Side-chain swaps in a minibinder against coenzyme PQQ synthesis protein D

The target was coenzyme PQQ synthesis protein D from Ktedonobacterales. Its site was a set of strands and connecting loops, part charged and part hydrophobic, with a helix alongside.

Target sequence: MKEEQNILTDTSFPRLALKARVQIDKVTGQPILLYPEGVLLLNETGAAIVRLCDGSRSLLQIVEELSLQYRQSPAQIQPEIARYLVLLYRHSLLEIESSEFPSFH

The starting binder, 81 residues long: MSESEESLFSNADAYKLAEEFYEASQEYLEEYKEDEESDEESVEEAEKAYKRFKKAVEEALEAGDYARAIRIAKRYARRLD

All structures and effects described here were predicted by a structural model, and none was verified by measurement.

At the start, binder Y28 and Y32 on helix 1 lay across the target's strands, and the acidic loop that followed met target R21. Helix 2 covered target P36 and E37, while the end of helix 3 and the tail paired with the target's backbone at V39 and L41. Each trial was compared with the parent sequence, meaning the best design up to that point.

In trial 1, the A24R/S42D variant was predicted to bind better. On helix 1, A24 had made no lasting contact, whereas arginine formed a salt bridge with target D25 and leaned on V27. On helix 2, S42 had only grazed target K19 and P36, whereas aspartate paired with target R21. Both swaps supplied a complementary charge, so either could have been responsible, and both entered the parent sequence.

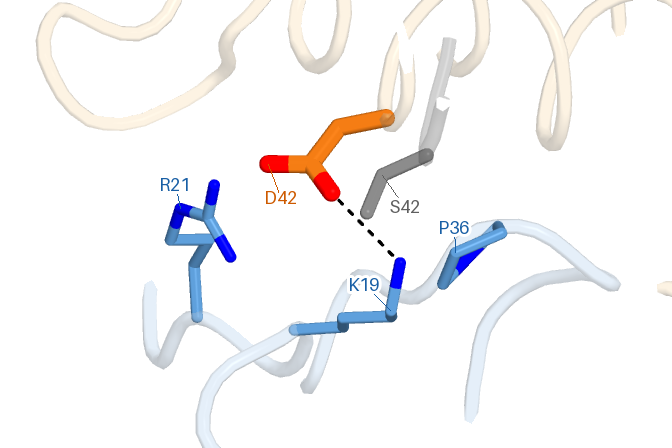
S42D near target K19, R21 and P36, with the old side chain in gray, the new one in orange and target residues in blue. These views use one predicted model apiece and draw its polar contacts as dashes; a bond that most other predictions lack is treated as absent in the text.

Incorporating R24K/E45D in trial 2 sharply reduced predicted affinity. In the parent sequence, R24 reached target D25 and V27, and E45 on helix 2 paired with target K19 and touched P36. The variant could not be placed reliably on the target. Both swaps kept their charge, which suggested that reach or shape mattered at one position or both.

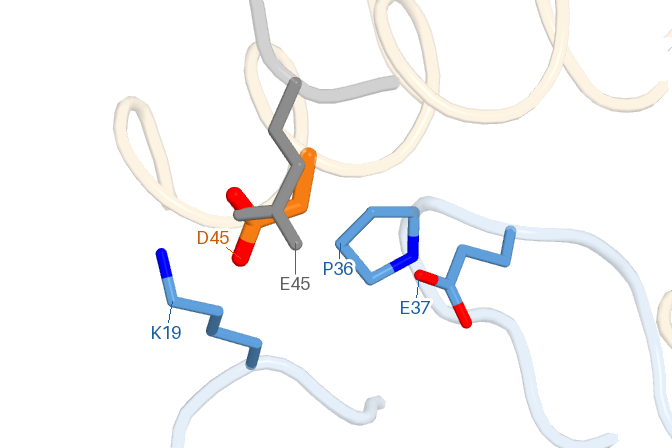
E45D, overlaid on the parent's pose, with target K19, P36 and E37.

Trial 3 made the single swap A46W, and it lowered computed affinity greatly. This helix 2 alanine had sat against target P36, and with tryptophan the model found no convincing arrangement of the complex. Most likely a space suited to a methyl group could not take an indole ring.

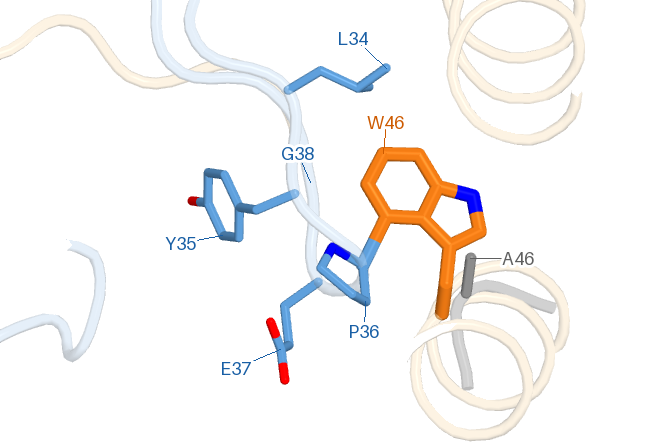
A46W beside the target stretch from L34 to G38.

For Y28E/L80I, in trial 4, the modelled interface was far weaker. Binder Y28 had hydrogen-bonded to target D25 while covering I32, L34 and V39, and L80 in the tail had nestled against target L40, L87 and H91. No dependable binding mode remained. A carboxylate facing an aspartate and a hydrophobic patch seemed a poor match, though the isoleucine may have contributed too.

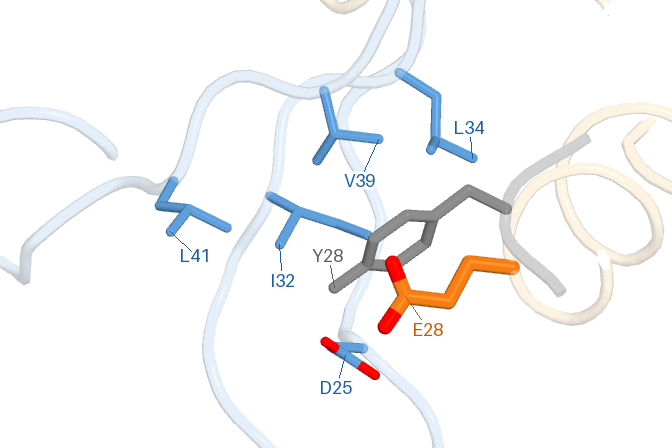
Y28E, superposed on the parent's pose, with target D25, I32, L34, V39 and L41.

Introducing R24K/R79L in trial 5 cut predicted affinity severely. It replaced the arginine paired with target D25 and a tail arginine resting on target L41, and the binder's placement became uncertain. R24K had now appeared in two heavy losses, making it a suspect, but in neither was it tested alone.

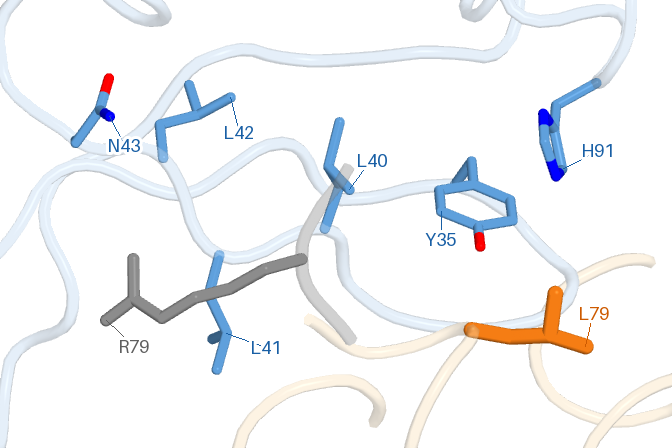
R79L, overlaid on the parent's pose, with target Y35, L40, L41, L42, N43 and H91.

Trial 6 tested D35Y/D81S, which lowered computed affinity. Tyrosine at loop position 35 still touched target R21 and hydrogen-bonded to Q23, but could not replace the aspartate's salt bridge to R21. At the binder's C terminus, serine gave up a hydrogen bond to target N43. Binder E31 also lost its salt bridge to target K26, and binder E37 and D42 lost polar links to target R21, so the cost may have been spread across this network.

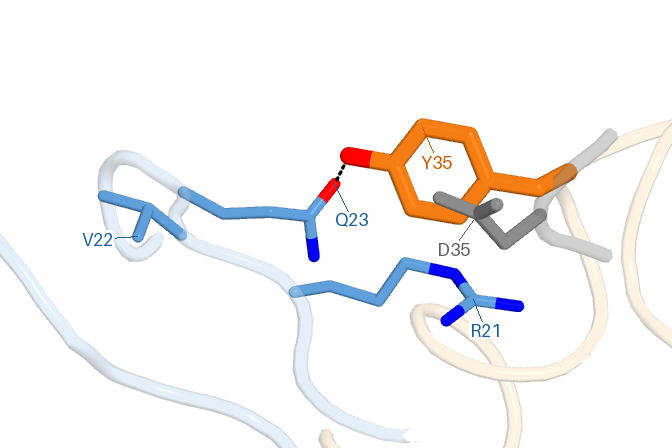
D35Y with target R21, V22 and Q23.

In trial 7, the Y76R variant was predicted to bind about as well as the parent sequence, and it was not kept. At the end of helix 3, arginine traded the ring's contact with target E37 for a hydrogen bond to that residue's backbone. It preserved the contact with target G38 and the main-chain bond to V39, which probably explained the tolerance. Binder Y28 eased away from target D25 and binder D81 released target N43, at no evident net cost.

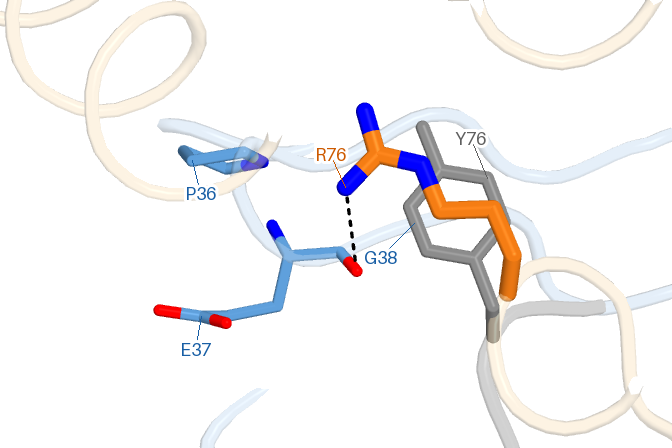
Y76R with target P36, E37 and G38.

Incorporating E37V/L80I in trial 8 reduced expected affinity. Binder E37 had held target R21 through both a salt bridge and a backbone hydrogen bond, while valine merely lay against it. Isoleucine at 80 kept target L40 and L87 but no longer reached H91, and binder D81 lost its bond to target N43. Either the missing charge or the altered branching could have accounted for the drop.

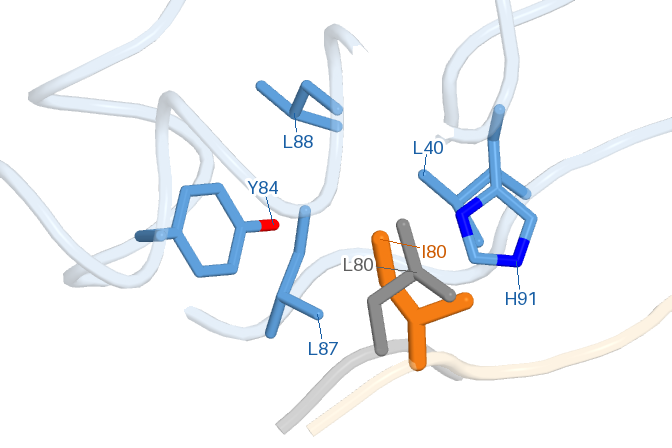
L80I among target L40, Y84, L87, L88 and H91.

Trial 9 reversed a charge on helix 1 with E23K, and this raised predicted affinity. Neither side chain made a persistent contact with the target, although binder L80 now also reached target L88. The contacts at position 23 did not explain the gain, and an electrostatic effect within this acidic helix was only a possibility. E23K joined the parent sequence.

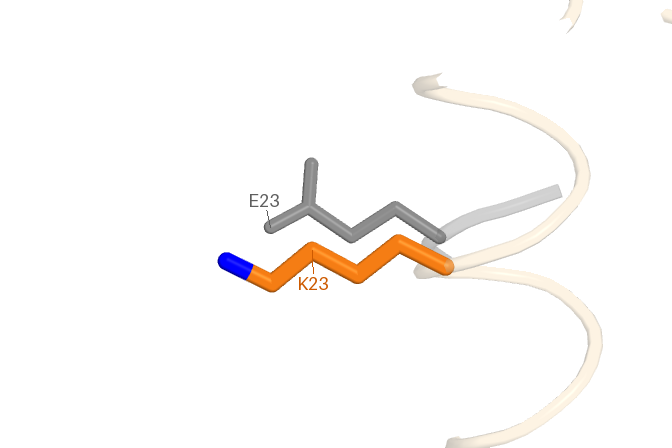
E23K, with no target residue near enough to draw.

For F21L/R79P, in trial 10, modelled binding was stronger. Binder position 21 stayed clear of the target, and proline at 79 only brushed target L40 and L41, as arginine did in this parent. Around it, however, binder Y76 and A77 settled onto target V39, and binder L80 gained target Y84. Binder E45 lost some contact with target K19, and binder R52 lost a salt bridge to target E37. Proline may have stiffened the tail in a useful shape, but its effect could not be separated from that of F21L. Both were carried forward.

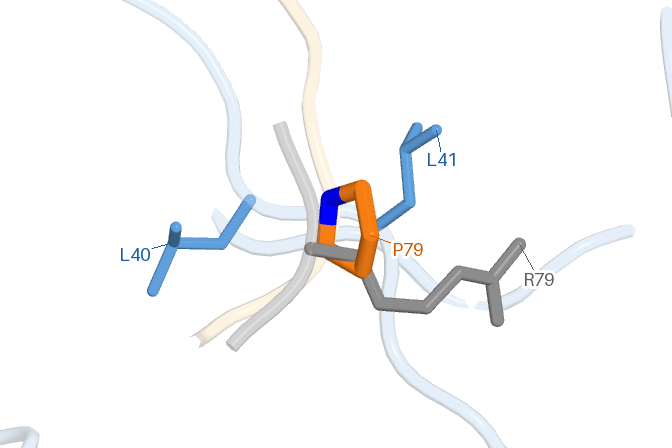
R79P with target L40 and L41.

Adding Y15K in trial 11 boosted predicted affinity. This helix 1 position had no stable contact with the target before or after, and the only change elsewhere was that binder Y28 slipped off target L34. The contacts offered no explanation for the improvement. The swap became part of the parent sequence.

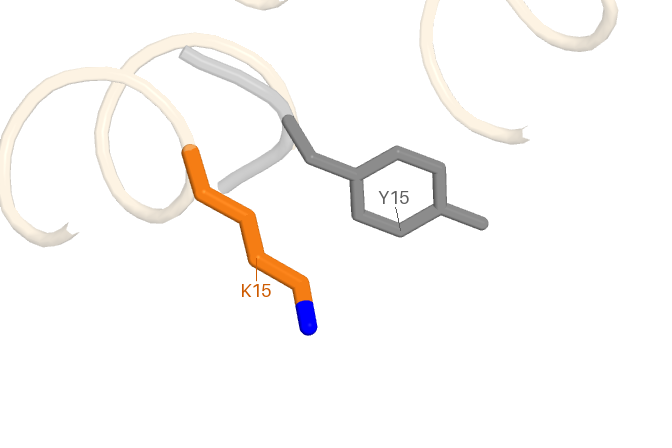
Y15K, with no target residue within drawing distance.

Trial 12 combined R24L/D42Y, and computed affinity fell steeply. The binder's arginine and aspartate had formed salt bridges with target D25 and R21, respectively, and the variant had no trustworthy docked position. Neither replacement carried a charge, so losing those pairings was a plausible cause, with the share of each unknown.

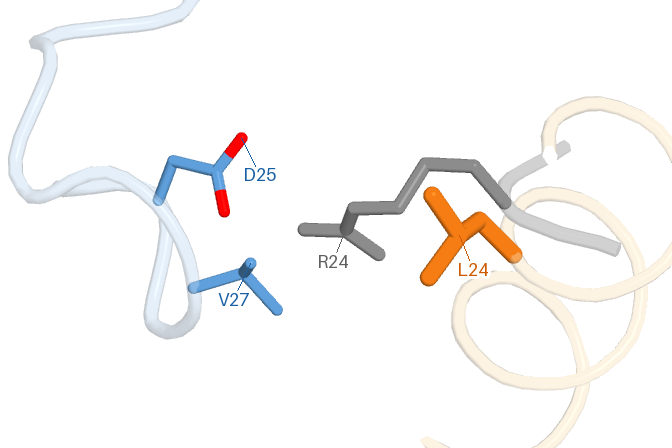
R24L, superposed on the parent's pose, with target D25 and V27.

In trial 13, the A77Y variant was predicted to bind far worse. The tail alanine had fitted against target V39 and L41, whereas tyrosine, for all its size, hardly met them. Neighbouring binder R78 lost its main-chain hydrogen bond to target L41, and the return of binder Y28 to target L34 did not compensate. The ring apparently could not be housed without prying the tail from the strand.

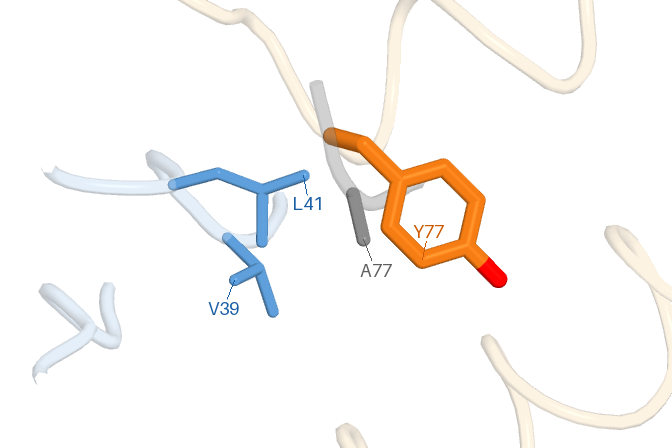
A77Y with target V39 and L41.

Introducing Y28R/R78Y in trial 14 greatly reduced expected affinity. Binder Y28 had engaged target D25, I32 and V39, and binder R78 had paired with the backbone of target V39 and L41. The new complex was too uncertain to read contacts from. Since R78 bonded through its main chain, losing the ring at 28 seemed the likelier cause, in keeping with trial 4, although neither trial isolated it.

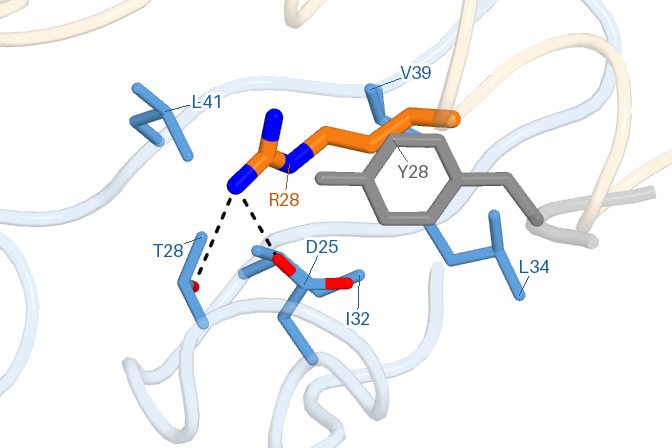
Y28R with target D25, T28, I32, L34, V39 and L41.

Trial 15 shortened a helix 1 side chain with E31D, which left predicted affinity essentially unchanged. Aspartate kept the salt bridge to target K26 without lying along the lysine as glutamate had, and binder Y28 regained target L34. Either acid seemed adequate here, and the parent sequence kept E31.

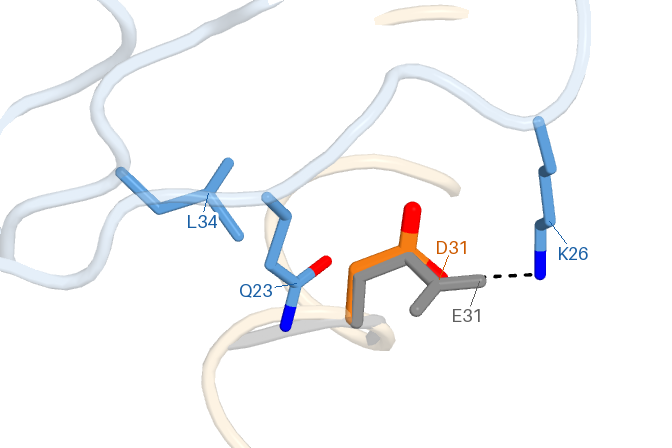
E31D with target Q23, K26 and L34.

For R24Y, in trial 16, modelled binding was much weaker. Tyrosine still rested on target V27, but the salt bridge to target D25 was gone. Binder Y76 and A77 also lost their close fit against target V39, though binder Y28 picked up target L34. This swap isolated position 24 and suggested that nonpolar contact could not stand in for arginine. The earlier lysine variants hinted, less cleanly, that charge alone might not suffice either.

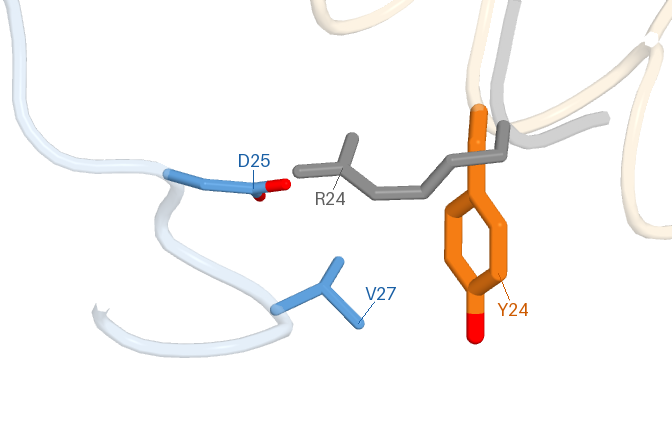
R24Y with target D25 and V27.

Incorporating E45H in trial 17 did not appreciably alter predicted affinity. Glutamate had paired with target K19 but sat close to the like charge of target E37. Histidine gave up the salt bridge, stayed on target P36 and hydrogen-bonded to target E37, while binder Y32 came to rest against target K19. The gains and losses presumably cancelled, and the parent sequence kept E45.

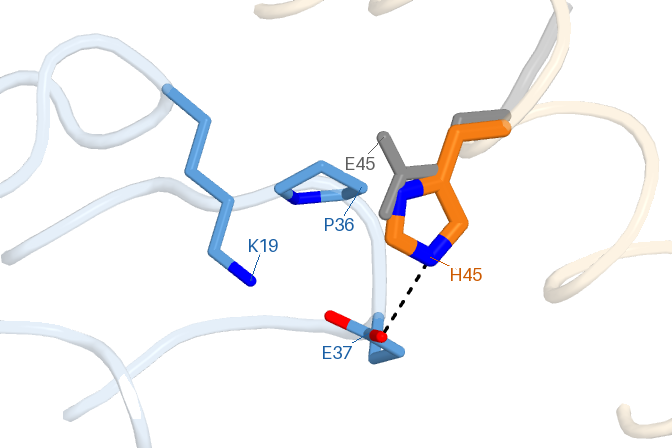
E45H with target K19, P36 and E37.

The best design overall was the one from trial 11, carrying Y15K/F21L/E23K/A24R/S42D/R79P. It was predicted to bind far better than the starting binder, and its interface was modelled with confidence.

Final sequence: MSESEESLFSNADAKKLAEELYKRSQEYLEEYKEDEESDEEDVEEAEKAYKRFKKAVEEALEAGDYARAIRIAKRYARPLD

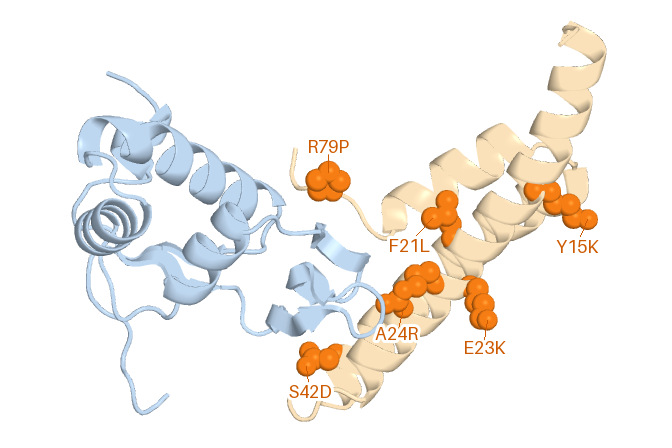
The whole final complex, with the target in pale blue, the binder in pale orange and side chains that differ from the start as orange spheres.

On the polar side of this site, the predictions favored matched charges. The clearest case was arginine at binder position 24, facing target D25 and V27. Acidic residues at binder 35, 37 and 42 surrounded target R21, and either acid at binder 31 served for target K26. Binder Y28 combined a hydrogen bond to target D25 with cover for target I32 and V39. Binder Y32, which was never varied, lay over target L34, Y35 and P36.

Where the chains ran close together, the predictions favored alanine, at binder 46 against target P36 and at binder 77 against target V39 and L41. The main chain of binder 76 and 78 paired with that target strand, and leucine at binder 80 fitted between target L40 and the helix bearing Y84, L87, L88 and H91. Lysines at binder 15 and 23 helped without direct contact, and F21L/R79P helped as a pair, while binder 45 tolerated histidine and 76 tolerated arginine. The predictions argued against bulky rings at 46 or 77 and against replacing R24. On the less direct evidence of paired swaps, they also argued against putting a charge in place of Y28, changing L80 to isoleucine, or stripping the acids from around target R21.